Side-chain swaps in a minibinder against a C-type lectin domain-containing protein

The target was a C-type lectin domain-containing protein from Cellia.

Target sequence: MILQRTLASSLIGLLCMLSLATASPAATSGAKSEYGEPADSDVKNFPVNALPPVTYSAKNFTFYDEPITFFEAWDKCRKLGKRLASIENYQENLAFREAMLPFVGFESSYWIAATNLGAKADEVTKYYWITNDRPVGYLSGFENWILGVAPDAADQCVAAYLGSAVWIYGPCETSFSGYACEESQDV

Starting binder sequence: MRRRGRPLTEGEVERALRNIERRYREGKLTEDALEAKEEMSERYLAGELSENEREQYEEVMDFFLQ

Here is the predicted structure of the unmutated complex.
């Protein structure tokens, strides 16, 4: 149902996704000192003409159906030799959505690595990825909040809502439906 | 602010969804956010959300009713 709606409504979205998805240069190999001009049309929309591009390693996302807290999820990913998932750009969100599809169902929320824990009272909208300490939206500007803005509430942790991958939030001790881990592909 | 626990009416849900669609057209919401709220609204009106999901949904929709 969600897949059909996504496909049916995405004639325009498919073109947008194709434009964004075809931004697939080998530059994703993680060498930030490299300048290459990938021949993909989507790369023209990145700040390639301003500053050295930031490249991210390719990621694999895995999902686990185990109702636990954010802190337990963070620890579980580490014990599996992985990291709690961070979604740092649009391409990673596409990969996250694809990996999530087998888990689409009712009442499913999966922890990801974003939180505002430790934020001062006047900085509670400053979320970061606990697994790498980068601000949410760093360089890419990618954010996927259900409100369209970072939630203005103290001590929040973030989960992906299944079916769309939008980011929801709640107290870090909430037991959500599961969690998502990431691992880098070695090059 | 709406007192906690009072259900949203169908009219309030529909008004919030119109506001959400407008913000999406203005580029202020992702497609993921629009799709989720439409799906959650269908489940809400059908009584299919868990208690925690219902409370979070109502807080989210209250944001868009302001």
């Amino acid at each position: 149902m969600i897949l059909q709606r996504t496909l049916a409504s995405s004639l325009i979205g498919l073109l947008c996704m194709l434009s964004l998805a075809t931004a697939s240069p080998a530059a994703t190999s993680g060498a930030k000192s490299e300048y290459g001009e990938p021949a993909d049309s989507d790369v023209k929309n990145f700040p390639v003409n301003a500053l050295p591009p930031v490249t991210y390693s390719a990621k694999n996302f895995t999902f686990y159906d185990e109702p636990i807290t954010f802190f337990e999820a963070w620890d579980k990913c580490r014990k599996l030799g992985k990291r709690l998932a961070s979604i740092e750009n649009y391409q990673e969100n596409l990969a996250f959505r694809e990996a999530m599809l087998p888990f689409v169902g009712f009442e499913s929320s999966y922890w990801i690595a974003a939180t505002n824990l430790g934020a001062k009272a006047d900085e509670v909208t400053k979320y970061y990825w606990i697994t790498n300490d980068r601000p949410v939206g760093y360089l890419s500007g990618f954010e996927n909040w259900i409100l369209g803005v970072a939630p203005d509430a103290a001590d929040q942790c973030v989960a992906a809502y299944l079916g769309s991958a939008v980011w929801i939030y709640g107290p870090c001790e909430t037991s959500f439906s599961g969690y998502a881990c990431e691992e880098s592909q070695d090059v | 602010m709406r007192r906690r626990g009072r259900p949203l009416t169908e009219g309030e849900v529909e008004r919030a969804l119109r506001n959400i669609e407008r913000r999406y057209r203005e580029g202020k919401l992702t497609e993921d956010a629009l799709e989720a709220k439409e799906e959650m609204s269908e489940r809400y009106l059908a009584g299919e959300l868990s208690e925690n999901e219902r409370e979070q949904y109502e807080e989210v929709m209250d944001f868009f009713l302001q």

All structures were computer models, and every effect on binding was predicted from them rather than measured.

The first step put isoleucine in place of Glu53 and valine in place of Gln56, both in the binder's third helix. The pair was predicted to strengthen binding greatly. Glu53 had lain near the like charge of target Glu107, whereas Ile53 packed against Glu107, Tyr161 and Phe176. Gln56 had only grazed the target, while Val56 met its Ile168 and Phe176. The binder shifted, gaining hydrogen bonds from its Ser50 to target Glu107 and losing others to target Asn93 and Asn144. Relief of repulsion and better nonpolar packing probably both helped, and this design became the template.

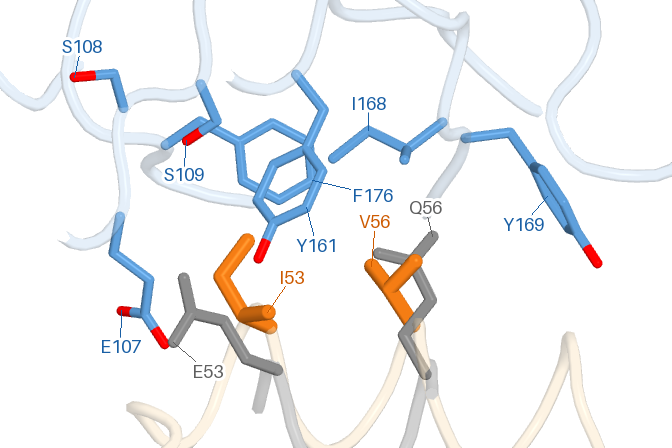
Isoleucine in place of Glu53 and valine in place of Gln56, with old side chains gray, new ones orange, and target residues, including Glu107, Ile168 and Phe176, blue. Only one of the repeated predictions is pictured each time, with dashes for its possible hydrogen bonds; only those that persist from model to model count as bonds in the text.

Next came threonine in place of Arg43, in the second helix, and asparagine in place of Ile53. Predicted binding weakened sharply. Thr43 still touched target Phe106 but lacked arginine's hydrogen bond to its backbone. Asn53 formed hydrogen bonds with target Glu107 but left the rings of Tyr161 and Phe176, apparently a poor exchange.

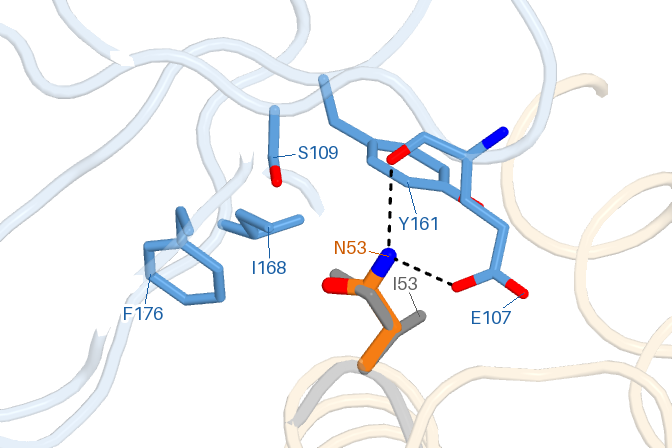
Asparagine in place of Ile53, near target Glu107, Tyr161 and Phe176.

Asparagine in place of both Leu29 and Asp32 was predicted to weaken binding severely. In the template, loop residue Leu29 had brushed target Ile146 through Gly148, and Asp32 in the second helix had formed a salt bridge with target Arg97. The variant could not be placed reliably on the target, so its contacts offered no explanation.

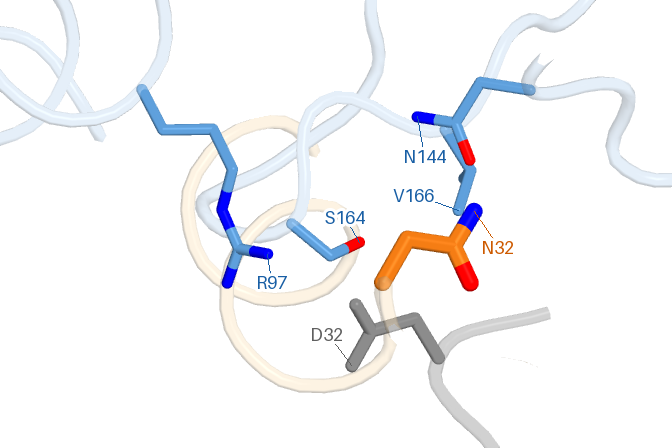
Asparagine in place of Asp32, overlaid on the template's pose beside target Arg97 and Ser164.

The fourth step tried leucine in place of Lys37 and glutamate in place of Ile53, and the model predicted much weaker binding. Leu37, in the second helix, kept contact with target Ile146 but could not donate lysine's hydrogen bond to its backbone. Glu53 bonded to target Ser109 and lost Tyr161, while binder Val56 moved off target Ile168. Returning a negative charge beside target Glu107 was a likely cost.

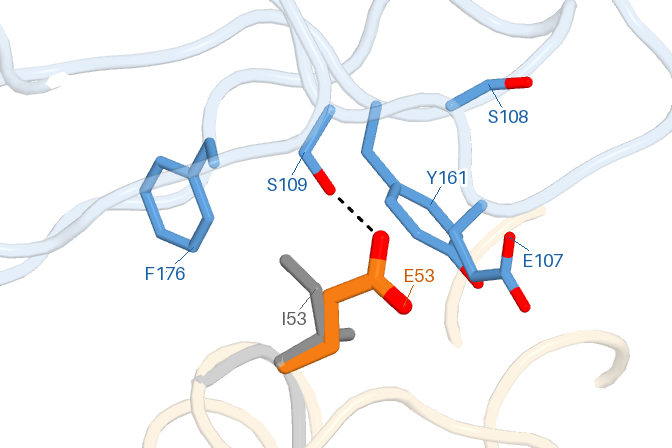
Glutamate in place of Ile53 near target Glu107, Ser109 and Phe176, with the template overlaid on the new pose.

With valine in place of Met40 and tyrosine in place of Ser50, binding was predicted to weaken greatly. Met40 had reached from the second helix to target Tyr161, and loop residue Ser50 had hydrogen-bonded to target Glu107. Valine may have been too short or tyrosine too bulky, but no dependable arrangement emerged to test either idea.

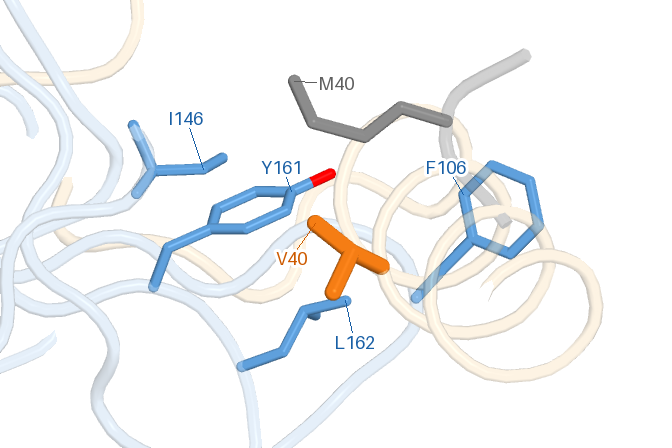
Valine in place of Met40, overlaid on the template's pose near target Phe106, Ile146 and Tyr161.

Methionine in place of Lys28, together with glutamate in place of Ala36, was predicted to weaken binding. At loop position 28, either side chain only skimmed target Gly148. Glu36, in the second helix, made more contact than alanine had, lying against target Tyr161, Leu162 and Val166 and hydrogen-bonding to Ser164. That may not have repaid the cost of drawing a carboxylate out of water into mostly nonpolar surroundings.

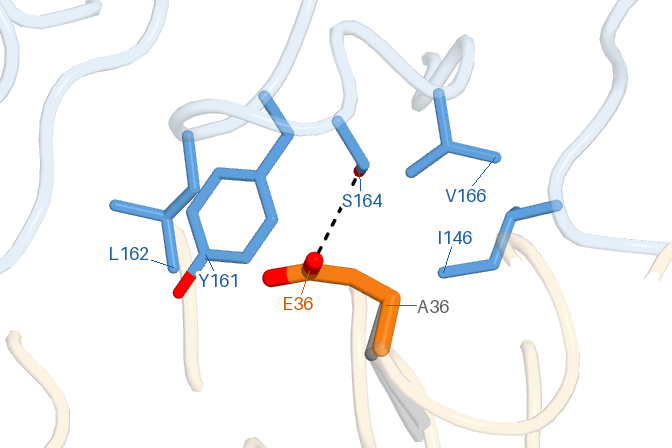
Glutamate in place of Ala36, among target Tyr161, Leu162, Ser164 and Val166.

The seventh step set histidine in place of Arg43 and arginine in place of Ser50. A large weakening of binding was predicted. His43 stayed against target Phe106 without the hydrogen bond to its backbone. Arg50 gained a salt bridge with target Glu107 and a hydrogen bond to Ser177 as the binder moved. These seemingly favorable contacts left the size of the loss unexplained.

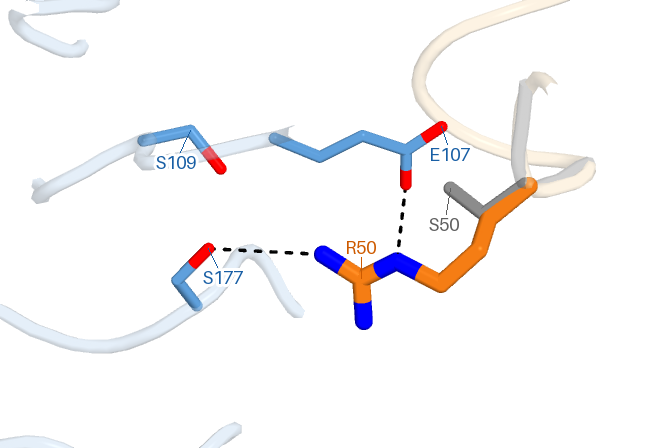
Arginine in place of Ser50 near target Glu107, Ser109 and Ser177, with the template overlaid on the new pose.

In the third helix, leucine in place of Glu59 and glutamate in place of Phe63 were predicted to weaken binding substantially. Glu59 had scarcely reached target Tyr169, and Leu59 found no consistent partner. Glu63 still met target Leu147, but a charged group probably suited that hydrocarbon side chain less than a ring had. The binder also shifted, and its Ser50 lost its hydrogen bonds to target Glu107.

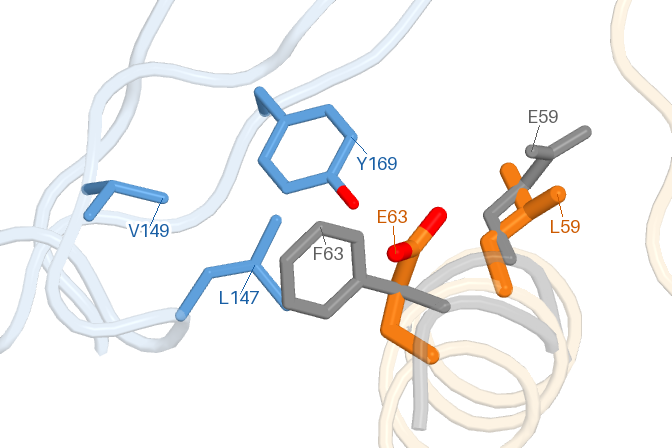
Glutamate in place of Phe63 and leucine in place of Glu59, near target Leu147, Val149 and Tyr169.

The ninth step put glycine in place of Asp32 and leucine in place of Lys37. Together they were predicted to strengthen binding. Gly32 gave up the salt bridge to target Arg97 and hydrogen-bonded through its backbone to Ser164. Leu37 rested on target Ile146 without lysine's hydrogen bond. In the adjusted pose, binder Ala36, Glu39 and Val60 gained contact with target Tyr161, Leu162 and Ile146, respectively. Removing a side chain may have let the helix settle more closely, though neither swap was tested alone. Both were carried into the new template.

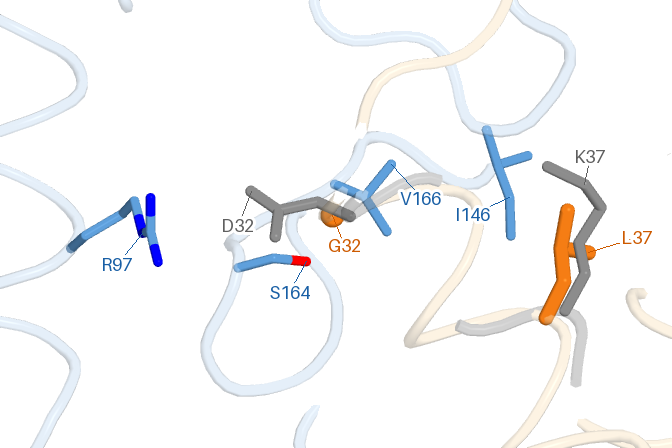
Glycine in place of Asp32 and leucine in place of Lys37, beside target Arg97, Ile146 and Ser164.

Arginine in place of Ile53 and tyrosine in place of Phe63 followed, and predicted binding fell steeply. Tyr63 preserved the contact with target Leu147. Arg53 hydrogen-bonded to target Ser109 and the Glu107 backbone but left Tyr161, and binder Val56 separated from target Ile168 and Phe176. The long, charged side chain seemed to disturb the nonpolar cluster.

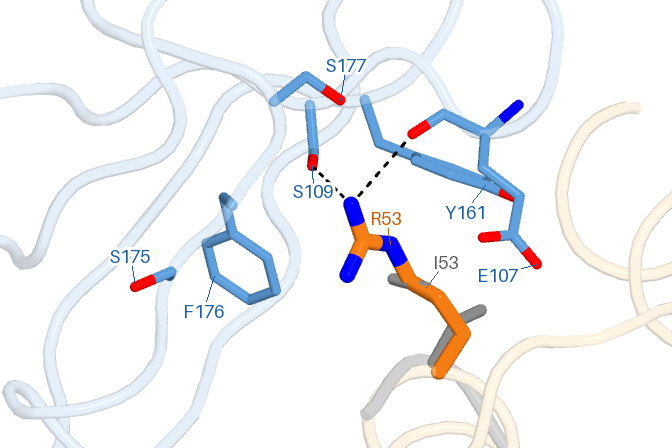
Arginine in place of Ile53 near target Glu107, Ser109 and Phe176, with the template overlaid on the new pose.

The eleventh step, aspartate in place of Gly32 and asparagine in place of Ile53, was predicted to weaken binding. Asp32 recovered the salt bridge with target Arg97 but lost the backbone hydrogen bond to Ser164. Asn53 bonded to target Glu107 and Ser109 while abandoning Tyr161 and Phe176. Added polar contacts again appeared not to compensate for lost packing.

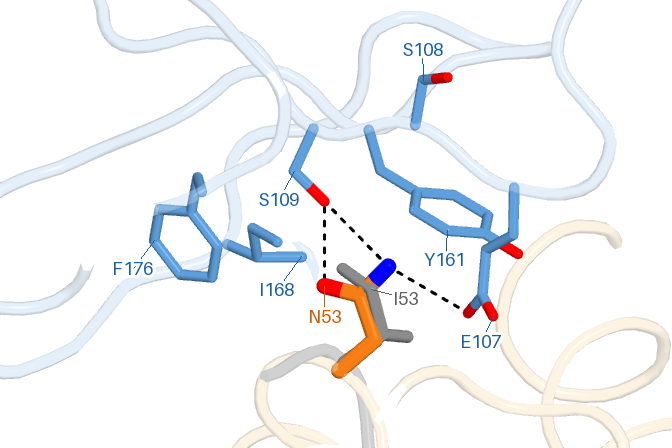
Asparagine in place of Ile53 near target Glu107, Ser109 and Tyr161, with the template overlaid on the new pose.

At the binder's amino terminus, leucine in place of Met1 and aspartate in place of Arg3 left predicted binding essentially unchanged. Met1 had lightly touched target Ala154 and Gln156, while Arg3 and both new residues made no lasting contact. Although the pose shifted, this loop seemed to contribute little, and the template was kept.

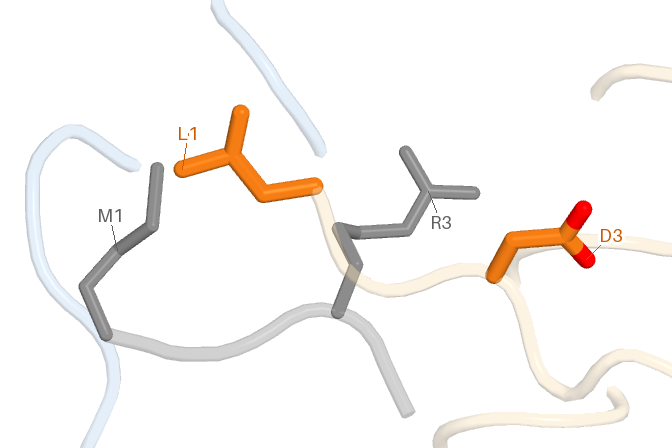
Leucine in place of Met1 and aspartate in place of Arg3, with the template overlaid on the new pose and no target residue near enough to draw.

Threonine in place of Ser50 and lysine in place of Val60 were predicted to weaken binding drastically. Ser50 had hydrogen-bonded to target Glu107, and Val60, in the third helix, had nestled among target Ile146, Leu147 and Tyr169. A charged lysine would plausibly fit that hydrophobic site badly, but the variant's placement was too uncertain to show it.

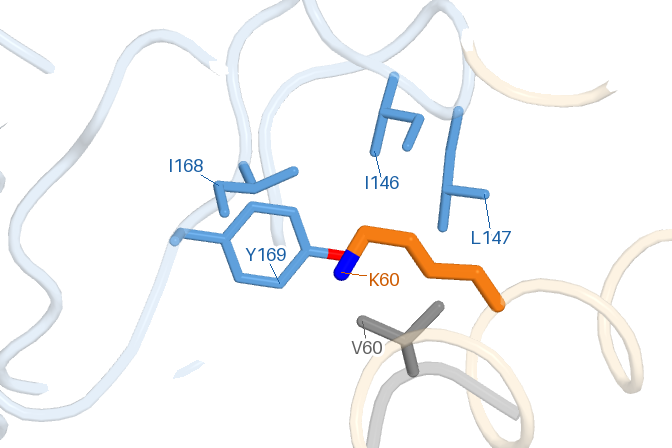
Lysine in place of Val60, near target Ile146, Leu147 and Tyr169.

The fourteenth step introduced aspartate in place of Lys28 and tryptophan in place of Leu29. Binding was predicted to be far weaker. Asp28 lost a faint contact with target Gly148, while Trp29 covered both Gly148 and leucine's former partner, Leu147. The binder moved and its Glu39 left target Leu162, perhaps to accommodate the bulky ring.

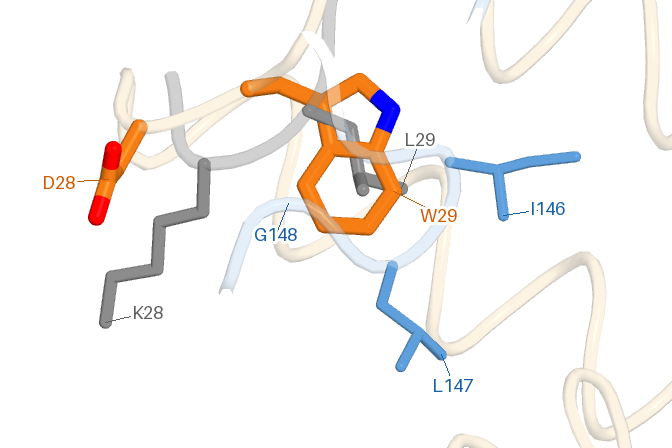
Tryptophan in place of Leu29 and aspartate in place of Lys28, beside target Ile146, Leu147 and Gly148.

For tyrosine in place of Gly32 and arginine in place of Ile53, the prediction was a major weakening of binding. Tyr32 lay against target Arg97 and Ser164 without glycine's backbone hydrogen bond. Arg53 bonded to target Glu107 and Ser109, this time keeping Tyr161 but losing Phe176, and binder Val56 slipped off target Ile168. Either larger side chain could have hindered a close fit.

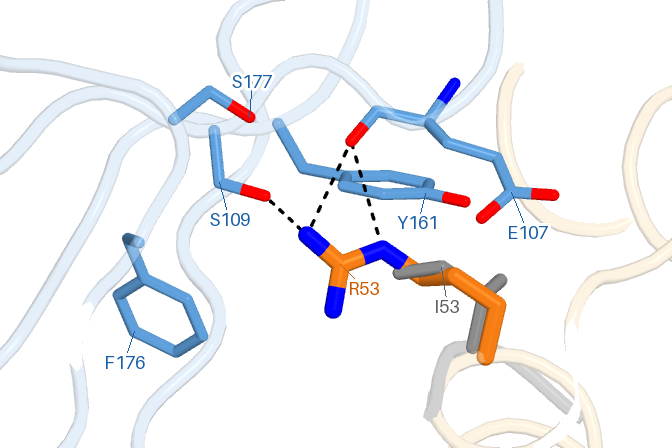
Arginine in place of Ile53 near target Glu107, Tyr161 and Phe176, with the template overlaid on the new pose.

Glycine in place of Ala33 and histidine in place of Phe64 came next, and were predicted to weaken binding greatly. In the second helix, Gly33 lost alanine's contact with target Ile146, and Ala36 parted from target Tyr161. In the third, His64 still met target Leu147, but with a smaller, more polar ring. Poorer nonpolar packing, and possibly glycine's tendency to loosen helices, could account for the result.

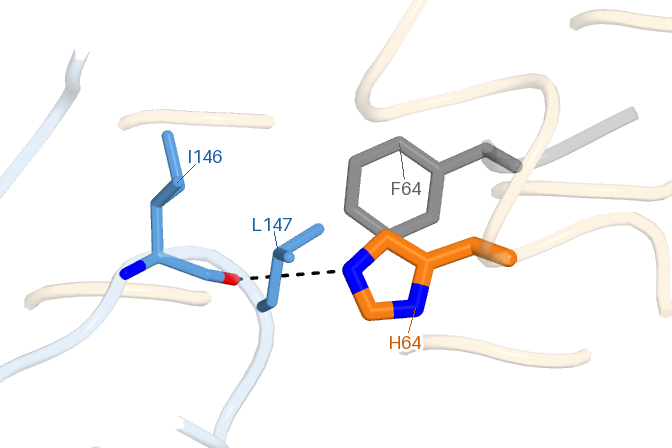
Histidine in place of Phe64, beside target Ile146 and Leu147.

The seventeenth step combined valine in place of Glu48 with arginine in place of Ile53. Predicted binding was much weakened. Val48 packed against target Phe106, which the loop's glutamate had hardly reached. Arg53 made hydrogen bonds to target Glu107, Ser109 and Ser177 but lost Tyr161, again suggesting that isoleucine's fit mattered more than extra hydrogen bonds.

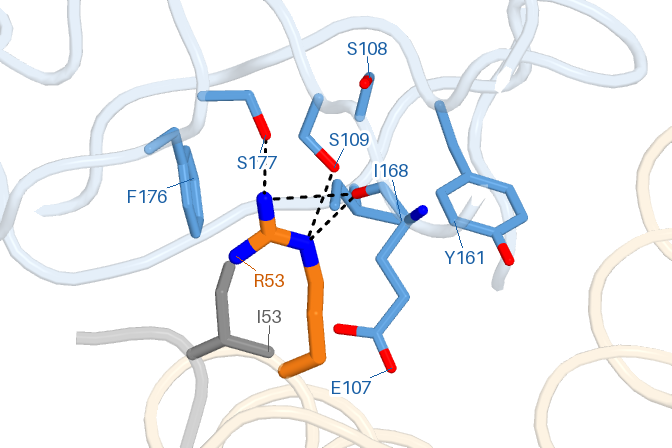
Arginine in place of Ile53, among target Glu107, Ser109, Tyr161, Phe176 and Ser177.

Tryptophan in place of Met40 and phenylalanine in place of Asn52 were predicted to weaken binding sharply. Trp40 contacted target Ile146, Tyr161 and Ile168. Phe52, in the third helix, met target Thr174 and Phe176 but lacked asparagine's hydrogen bond to the Ser175 backbone. The large rings seemed to displace the binder, whose Gly32 lost its bond to target Ser164 and whose Ile53 left target Phe176.

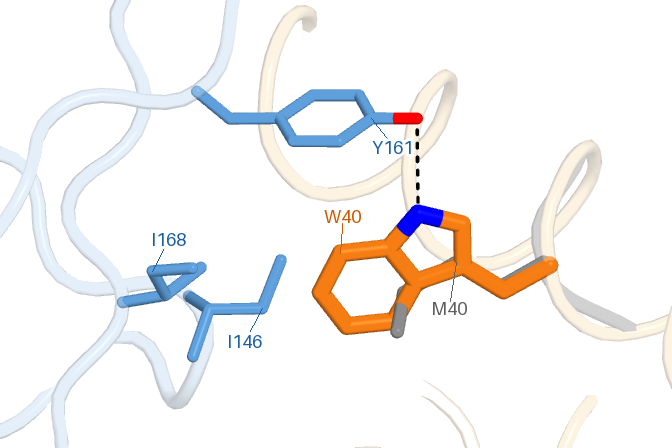
Tryptophan in place of Met40 near target Ile146, Tyr161 and Ile168, with the template overlaid on the new pose.

The best design overall was the template from the ninth step, carrying Gly32, Leu37, Ile53 and Val56. Its interface was modelled with confidence, and it was predicted to bind far more strongly than the starting design.

Final binder sequence: MRRRGRPLTEGEVERALRNIERRYREGKLTEGALEALEEMSERYLAGELSENIREVYEEVMDFFLQ

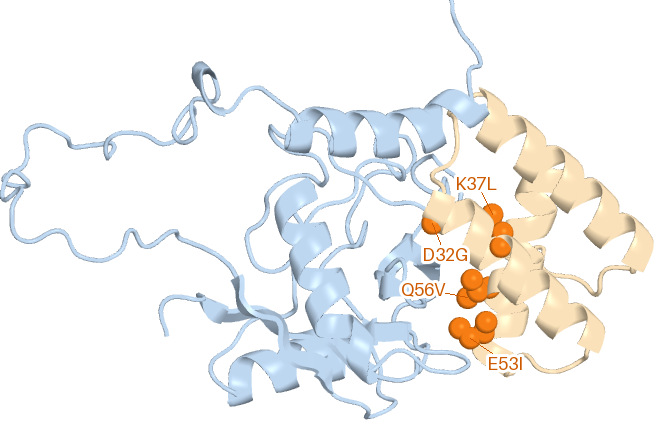
The final complex, with the target pale blue, the binder pale orange, and side chains that differ from the start as orange spheres.

The predictions favored a binder that presented a closely fitted nonpolar face on two helices. In the third helix, this meant branched Ile53 and Val56 against the target patch of Tyr161, Ile168 and Phe176, with Val60, Phe63 and Phe64 around target Leu147. In the second, it meant small Ala33 and Ala36 and longer Leu37 and Met40 against target Ile146 and Tyr161. Compact residues supplied the hydrogen bonds, from binder Gly32, Ser50 and Asn52 to target Ser164, Glu107 and Ser175, respectively. The predictions disfavored polar or charged residues at binder position 53, charges at 36, 60 and 63, and bulky rings at 29, 32, 40, 50 and 52, even when these added contacts. Because every swap came paired with another, each positional preference remained an inference.